An arginine on one strand of the target, a PB1 domain-containing protein from Schistosomatidae, sits in the middle of the binding site, with both contacting helices of a 66-residue minibinder reaching toward it. All structures and binding effects described here are computed, and none has been measured in a laboratory.

Target sequence: MLAIKFFIYNPECSIPITYRLQWSLFKNMDWNKLIKKLHEITHKQYSGFTLTWNDGFHNCIITDVKDILRAVEYMQTKQLHHDDCLHIKVNSLPKSLPNENVFTISNSSK

Starting binder: SSAFDLLMGYLKFLTDLGITLSEEELRREQAAVLRDNGFPSLSEAEIDEIFRRAREAFREEKRARQ

Backbone model:
């Protein structure tokens, strides 16, 4: 069964926390709820986070649900992982990280 | 234990996303989460006991907030 695994990196831990969602549940989930929850998990330490997946060659940025849909389609044609899951890294960013050309997702209110 | 904290966190993750699983589905998913997070050596009995404790604690936490 296809699922999405979120590897949530916390610099205080050497091993990421891994949460999972069945694809059928994720397809119908509110993107804003997910982003808000991921922000809560990372909030205490950092101002935001990035979402990436690896296509076997590059770390690819996820900025919206369409990027995940494309990643799922790509993974299904290439079978990148033995567990038949899309692996998404949730990378917490330090408050001052100016040198990365990576989209930063922040759920802080205006 | 860290397994207990992980399962409590996963329960909160699902609840905050508005996801409701049957008890059997949740038990299956929590076992997978334990294995994915470095607890592959736990026996089925150990997993069941930690799962029972985590679910009881989560229900008590919700009740205390109301």
């Amino acid at each position: 069964m296809l699922a999405i695994k979120f590897f949530i990196y916390n610099p205080e831990c050497s091993i990421p926390i891994t949460y999972r969602l069945q694809w059928s549940l994720f397809k119908n989930m509110d993107w804003n709820k997910l982003i808000k929850k991921l922000h809560e998990i990372t909030h205490k330490q950092y101002s935001g986070f990035t979402l990436t997946w690896n296509d076997g060659f590059h770390n690819c940025i996820i900025t919206d649900v369409k990027d995940i849909l494309r990643a799922v389609e790509y993974m299904q044609t290439k079978q990148l992982h033995h567990d038949d899951c899309l692996h998404i890294k949730v990378n917490s960013l330090p408050k001052s990280l100016p040198n990365e050309n990576v989209f930063t997702i922040s759920n802080s209110s205006k | 234990s860290s397994a207990f904290d992980l399962l409590m966190g996963y329960l909160k993750f699902l609840t905050d996303l508005g996801i409701t699983l049957s008890e059997e589905e949740l038990r299956r998913e929590q076992a997978a989460v334990l294995r994915d997070n470095g607890f592959p050596s736990l026996s089925e009995a150990e997993i069941d006991e930690i799962f029972r404790r985590a679910r009881e604690a989560f229900r008590e936490e919700k009740r205390a907030r109301q």

That arginine is the target's Arg20, on a strand that also carries Thr18, Tyr19, Leu21 and Gln22. Binder helix 2 lies along it: Glu29, Ala32 and Val33 meet Arg20, Asn37 hydrogen bonds to the backbone of Thr18, and Asp36 reaches the target's Lys5. From binder helix 1, Tyr10 rests on Tyr19 and hydrogen bonds to the Arg20 backbone, while Phe13, Asp16 and Leu17 face a target helix bearing Lys33, Leu34, Lys37 and Ile41.

Each variant is made from the best design so far, called the baseline, and compared with it. Swaps always refer to binder positions.

Carrying L14F, the binder is predicted to bind far worse than the baseline. Leu14, on helix 1, only grazes the target's Leu21, and with phenylalanine there the complex has no reliable placement. So light a contact explains little, but the ring may be too bulky for this space or may disturb the binder's own packing.

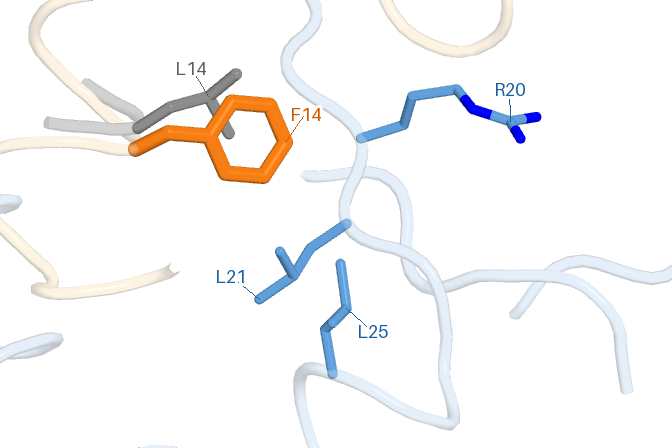
L14F beside the target's Arg20, Leu21 and Leu25, with the old side chain gray, the new one orange and target residues blue. Only one of the repeated predictions is pictured each time, with dashes for its possible hydrogen bonds; the description keeps to bonds found in a majority of the models.

D36F sharply weakens predicted binding. Asp36, on helix 2, forms a salt bridge with the target's Lys5 and leans on Thr18, whereas the variant finds no dependable binding position. A phenyl ring cannot pair with a lysine's charge, so this polar patch probably suits an acid better than a large hydrophobic group.

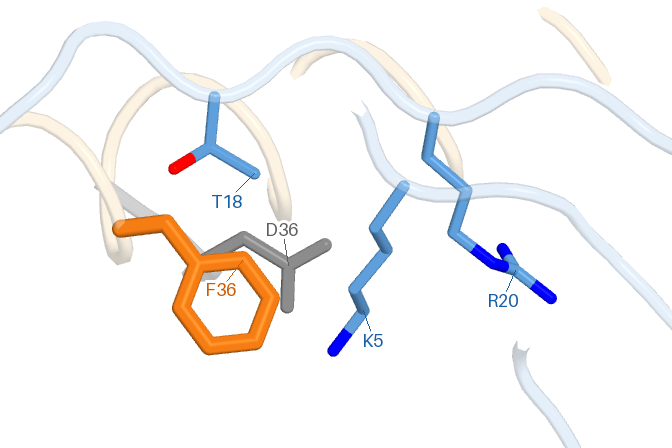
D36F with the target's Lys5, Thr18 and Arg20.

If L17F is made, modelled binding is much poorer. Leu17, on helix 1, nestles against the target's Met29, Lys33 and Leu34, and how the phenylalanine version would dock is uncertain. Both side chains are hydrophobic, which suggests that shape matters here and a broad, rigid ring fits badly.

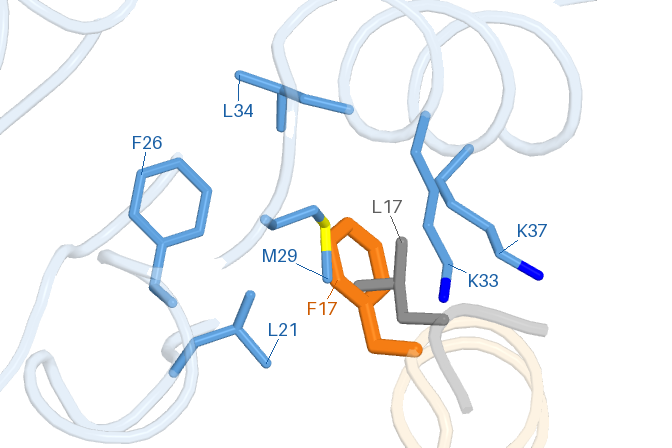
L17F among the target's Leu21, Met29, Lys33, Leu34 and Lys37.

For F13Y, the prediction is that binding goes steeply down. Phe13 bridges the target's strand and helix, touching Tyr19, Leu21, Lys37 and Ile41. Tyrosine adds only a hydroxyl, yet no convincing complex emerges. The likely reason is a snug, largely nonpolar pocket with neither room nor a partner for that group.

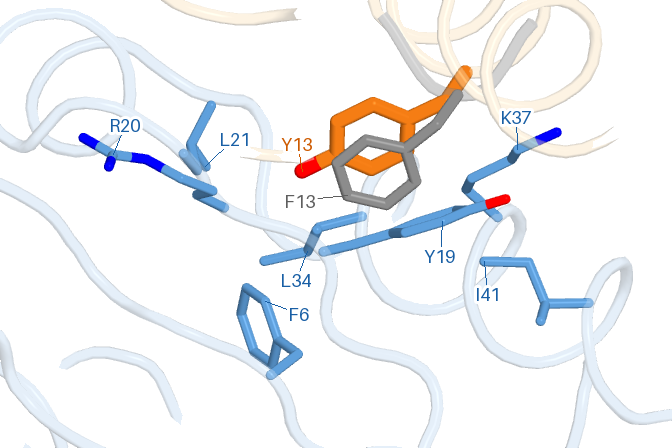
F13Y surrounded by the target's Tyr19, Leu21, Leu34, Lys37 and Ile41.

With G9K and A32Q, the binder is expected to hold the target far less well. On helix 1, Gly9 skims the target's Tyr19, and lysine there skims Ile17 as well. On helix 2, glutamine lies against Arg20 as alanine did. These contacts do not explain the drop, and neither swap can be singled out.

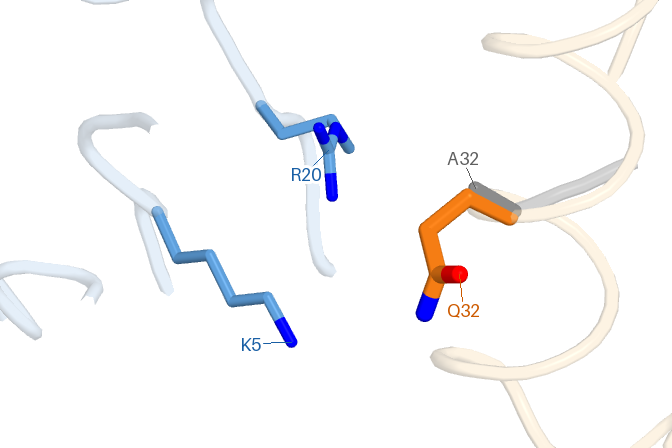
A32Q with the target's Lys5 and Arg20.

The K12R variant is likely a tighter binder than the baseline. Position 12, on helix 1, only brushes the target's Lys37 as either lysine or arginine, and stays positively charged. The contacts offer no explanation, though arginine's somewhat greater preference for helices could help. K12R is carried forward.

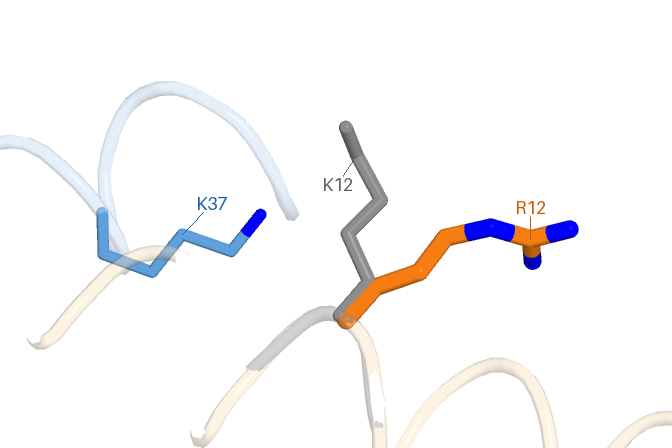
K12R near the target's Lys37.

Carrying Q30N and A32L, the binder is predicted to bind better than the baseline. Both lie on helix 2, where position 30 makes no lasting target contact before or after. Leucine at 32 keeps alanine's contact with Arg20 and may cover more of the nonpolar stem of that side chain, although the pair is not tested separately. Both swaps join the baseline.

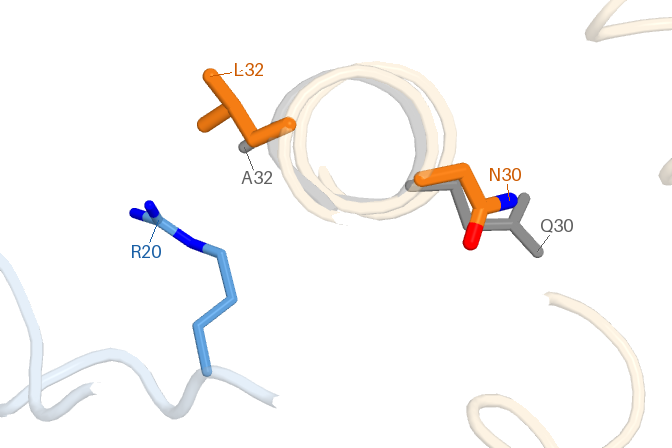
A32L and Q30N with the target's Arg20.

Together, E29R and L32M greatly weaken computed binding. In the baseline, Glu29 forms a salt bridge with the target's Arg20 and touches Gln22, while Leu32 rests on Arg20. The variant cannot be placed with confidence. Turning an acid into an arginine beside another arginine plausibly replaces attraction with repulsion, but the methionine may contribute too.

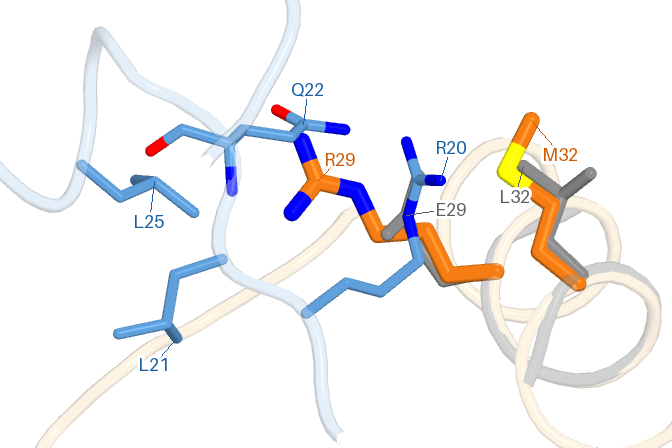
E29R and L32M, laid onto the earlier design's pose, with the target's Arg20, Leu21 and Gln22.

If F13L and L14A are made, binding is likely to be far poorer. Phe13 spans the target's Tyr19, Leu21, Lys37 and Ile41, with Leu14 just reaching the same leucine. Once both shrink, the model settles on no trustworthy arrangement. Removing this much bulk from helix 1 probably leaves the hydrophobic center underfilled.

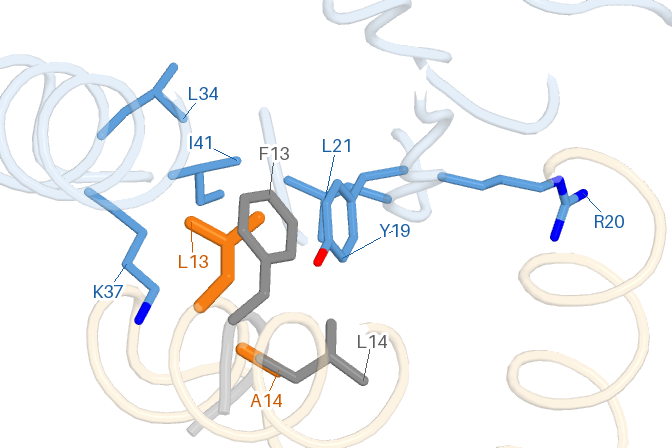
F13L and L14A with the target's Tyr19, Leu21, Leu34, Lys37 and Ile41.

For G9H, Y10H, R12H and L32I, the computed verdict is that binding is far down. In the baseline, Gly9 and Arg12 lightly touch the target's Tyr19 and Lys37 respectively, Leu32 meets Arg20, and Tyr10 both contacts Tyr19 and bonds to the Arg20 backbone. The variant has no well-defined binding mode. Histidine at 10 may be too short to keep that hydrogen bond, but any of the swaps could share the blame.

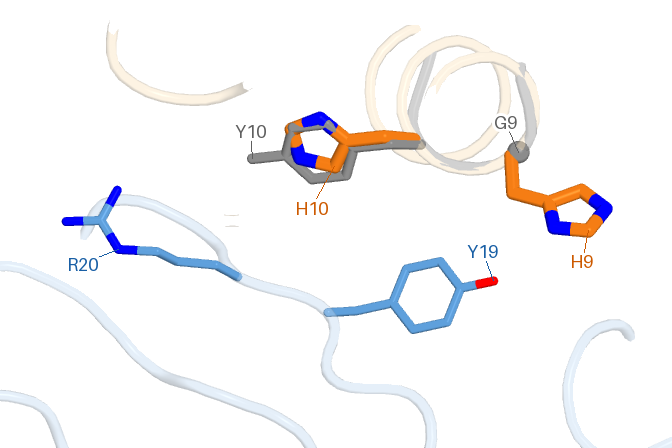
Y10H and G9H with the target's Tyr19 and Arg20.

With P40G, E46Q, R55L and E56A, the binder is expected to bind the target better. Position 40 is in a loop and the others are on helix 3, and none holds a steady target contact in either form. Any benefit is presumably indirect, perhaps from a freer loop or a changed charge pattern on helix 3. All four swaps are carried forward as a group.

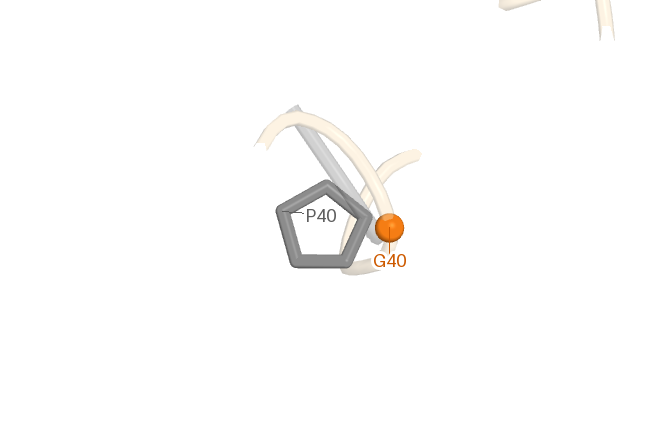
P40G, with no target residue close enough to be drawn.

The variant with G9M, L11M, F13M and L32A is likely much looser than the baseline. Met13 keeps the target's Tyr19 and Lys37 but loses Leu21, Leu34 and Ile41, all of which Phe13 touches in this baseline. Met9 now presses on Tyr19, Ala32 still meets Arg20, and position 11 stays off the target.

Elsewhere, the binder's Leu6 gains contact with Tyr19 and its Asn37 with Ile17, while Tyr10 and Val33 stop packing against Arg20 and Leu17 lets go of Leu34. The pattern suggests a shift toward the strand and away from the hydrophobic pocket, though no swap is isolated.

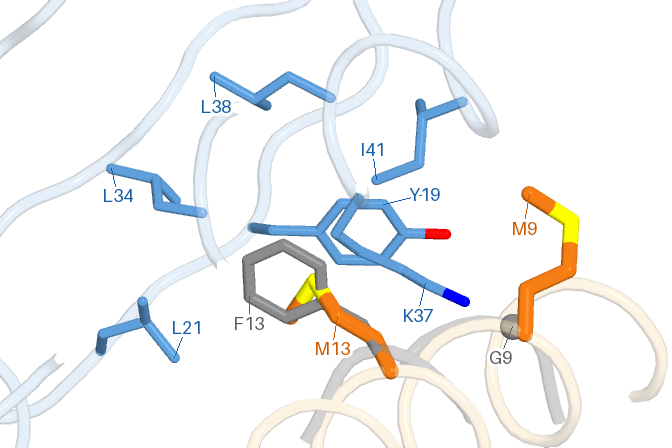
F13M and G9M with the target's Tyr19, Leu21, Leu34, Lys37 and Ile41.

Carrying D16M and L17M, the binder is modelled as binding far worse. On helix 1, Met16 touches the target's Lys37 and Glu40, removing the aspartate's like-charge proximity to Glu40 but also its salt bridge to Lys37. Met17 keeps Met29 and Leu34 and adds Lys37, but gives up the target's Leu21 and Lys33. The binder's Asp36 also stops packing on Lys5. The lost charge pair, a poorer fit at 17, or both could be responsible.

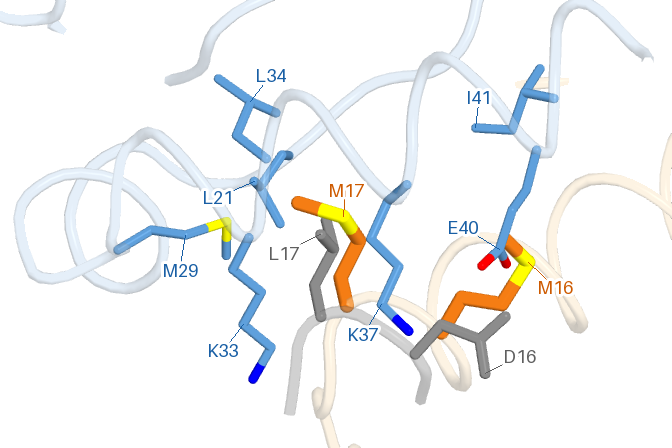
L17M and D16M with the target's Leu21, Met29, Lys33, Leu34, Lys37 and Glu40.

Combining R12Y, F13L, E29D and V33Q weakens predicted binding severely. Tyr12 grazes the target's Lys37 as arginine did. Leu13, like methionine earlier, keeps Tyr19 and Lys37 but misses Leu21, Leu34 and Ile41. The shorter Asp29 retains a hydrogen bond to Gln22 and loses the Arg20 salt bridge.

Gln33 trades valine's packing on Arg20 for contact with Tyr19 and hydrogen bonds to the backbone of Thr18 and Arg20, and the binder's Tyr10 no longer packs on Arg20. The new bonds apparently cannot make up for the losses.

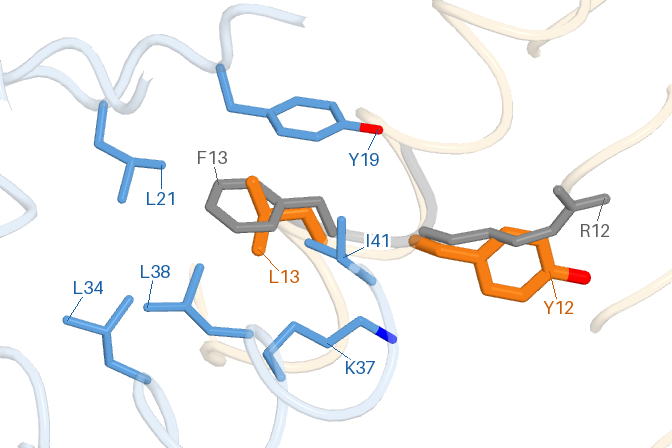
F13L and R12Y with the target's Tyr19, Leu21, Leu34, Lys37 and Ile41.

If T20D and S43T are made, binding is likely to be comparable. Both positions lie in binder loops and have no persistent target contact before or after, which fits their apparent tolerance of these polar swaps. The baseline stays as it is.

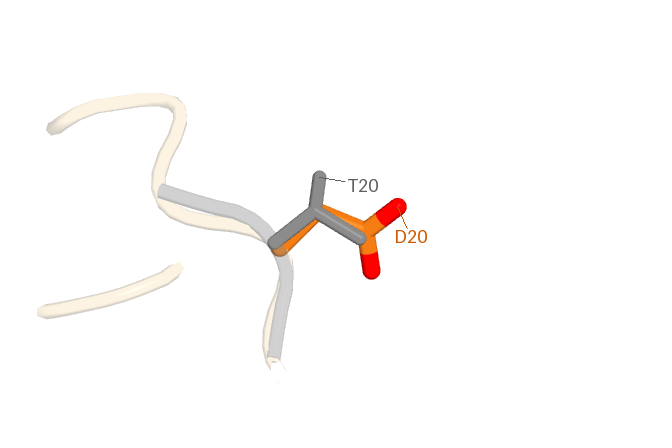
T20D, with no target residue near enough to appear.

For L17Q and E29P, the forecast is a large fall in binding. Leu17 sits against the target's Leu21, Met29, Lys33 and Leu34, and Glu29 engages Arg20 and Gln22. The variant yields no credible docked structure. Glutamine brings a polar amide to a greasy patch, while proline removes the charge and may distort helix 2, so either could be enough.

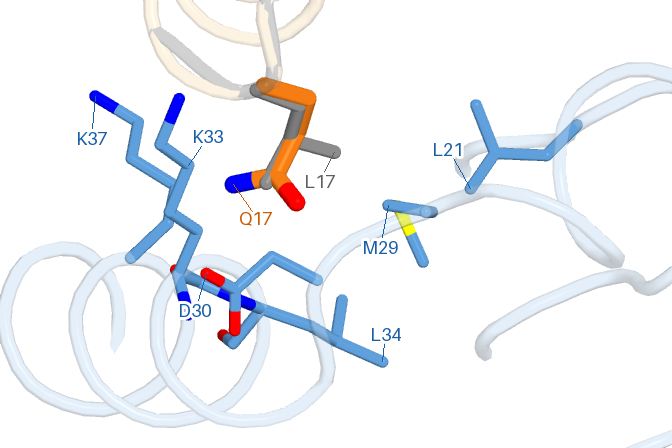
L17Q, laid onto the earlier design's pose, with the target's Leu21, Met29, Lys33 and Leu34.

With T15H, the binder is expected to bind about equally well. Position 15 is on helix 1, but neither side chain stays in touch with the target. The binder's Asp36 loses its packing against Lys5, evidently at little cost. The swap is not kept.

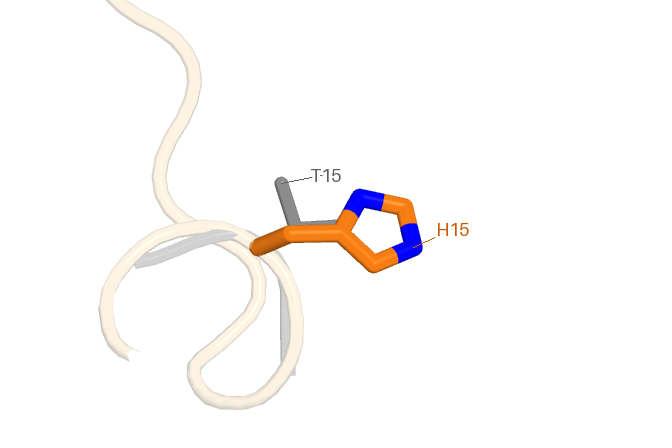
T15H, with no target residue within drawing range.

The best design overall carries K12R, Q30N, A32L, P40G, E46Q, R55L and E56A. It is predicted to bind far better than the start, and its modelled interface is confident.

Final binder: SSAFDLLMGYLRFLTDLGITLSEEELRRENALVLRDNGFGSLSEAQIDEIFRRALAAFREEKRARQ

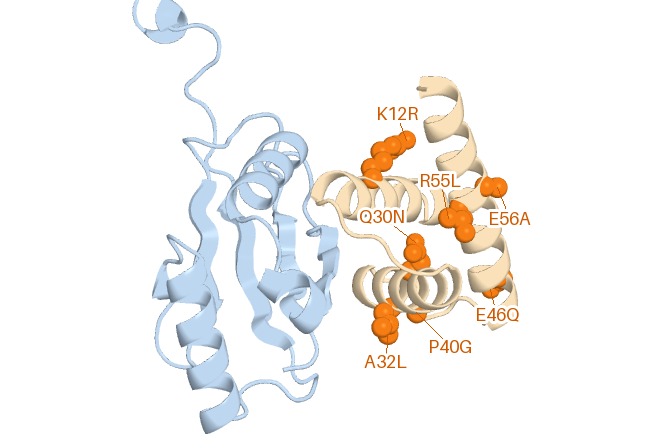
The whole final complex, with the target pale blue, the binder pale orange and side chains that differ from the start as orange spheres.

The predictions favor a closely fitted hydrophobic center on helix 1. Phenylalanine at binder position 13 fills the space among the target's Tyr19, Leu21, Leu34, Lys37 and Ile41, and leucine at 17 covers the neighboring patch around Met29 and Leu34. Every variant altering either one fares far worse, and single swaps argue against tyrosine at 13 and phenylalanine at 14 or 17. The binder's Ile19 and Leu21 extend this surface onto the target's Leu25, but are untested.

Around that center, the favored design offers acids to the target's basic residues: Asp16 to Lys37, Glu29 to Arg20, and Asp36 to Lys5 and Arg20. Only Asp36 is tested alone, but variants that remove any of these acids, or shorten Glu29, all do poorly. The binder's Leu32 and Val33 give Arg20 nonpolar support, while its Tyr10 and Asn37 hydrogen bond to the strand backbone. The predictions favor preserving these contacts and keeping arginine at 12, with further changes directed to the loops and helix 3, where the swaps tried are neutral or helpful as groups.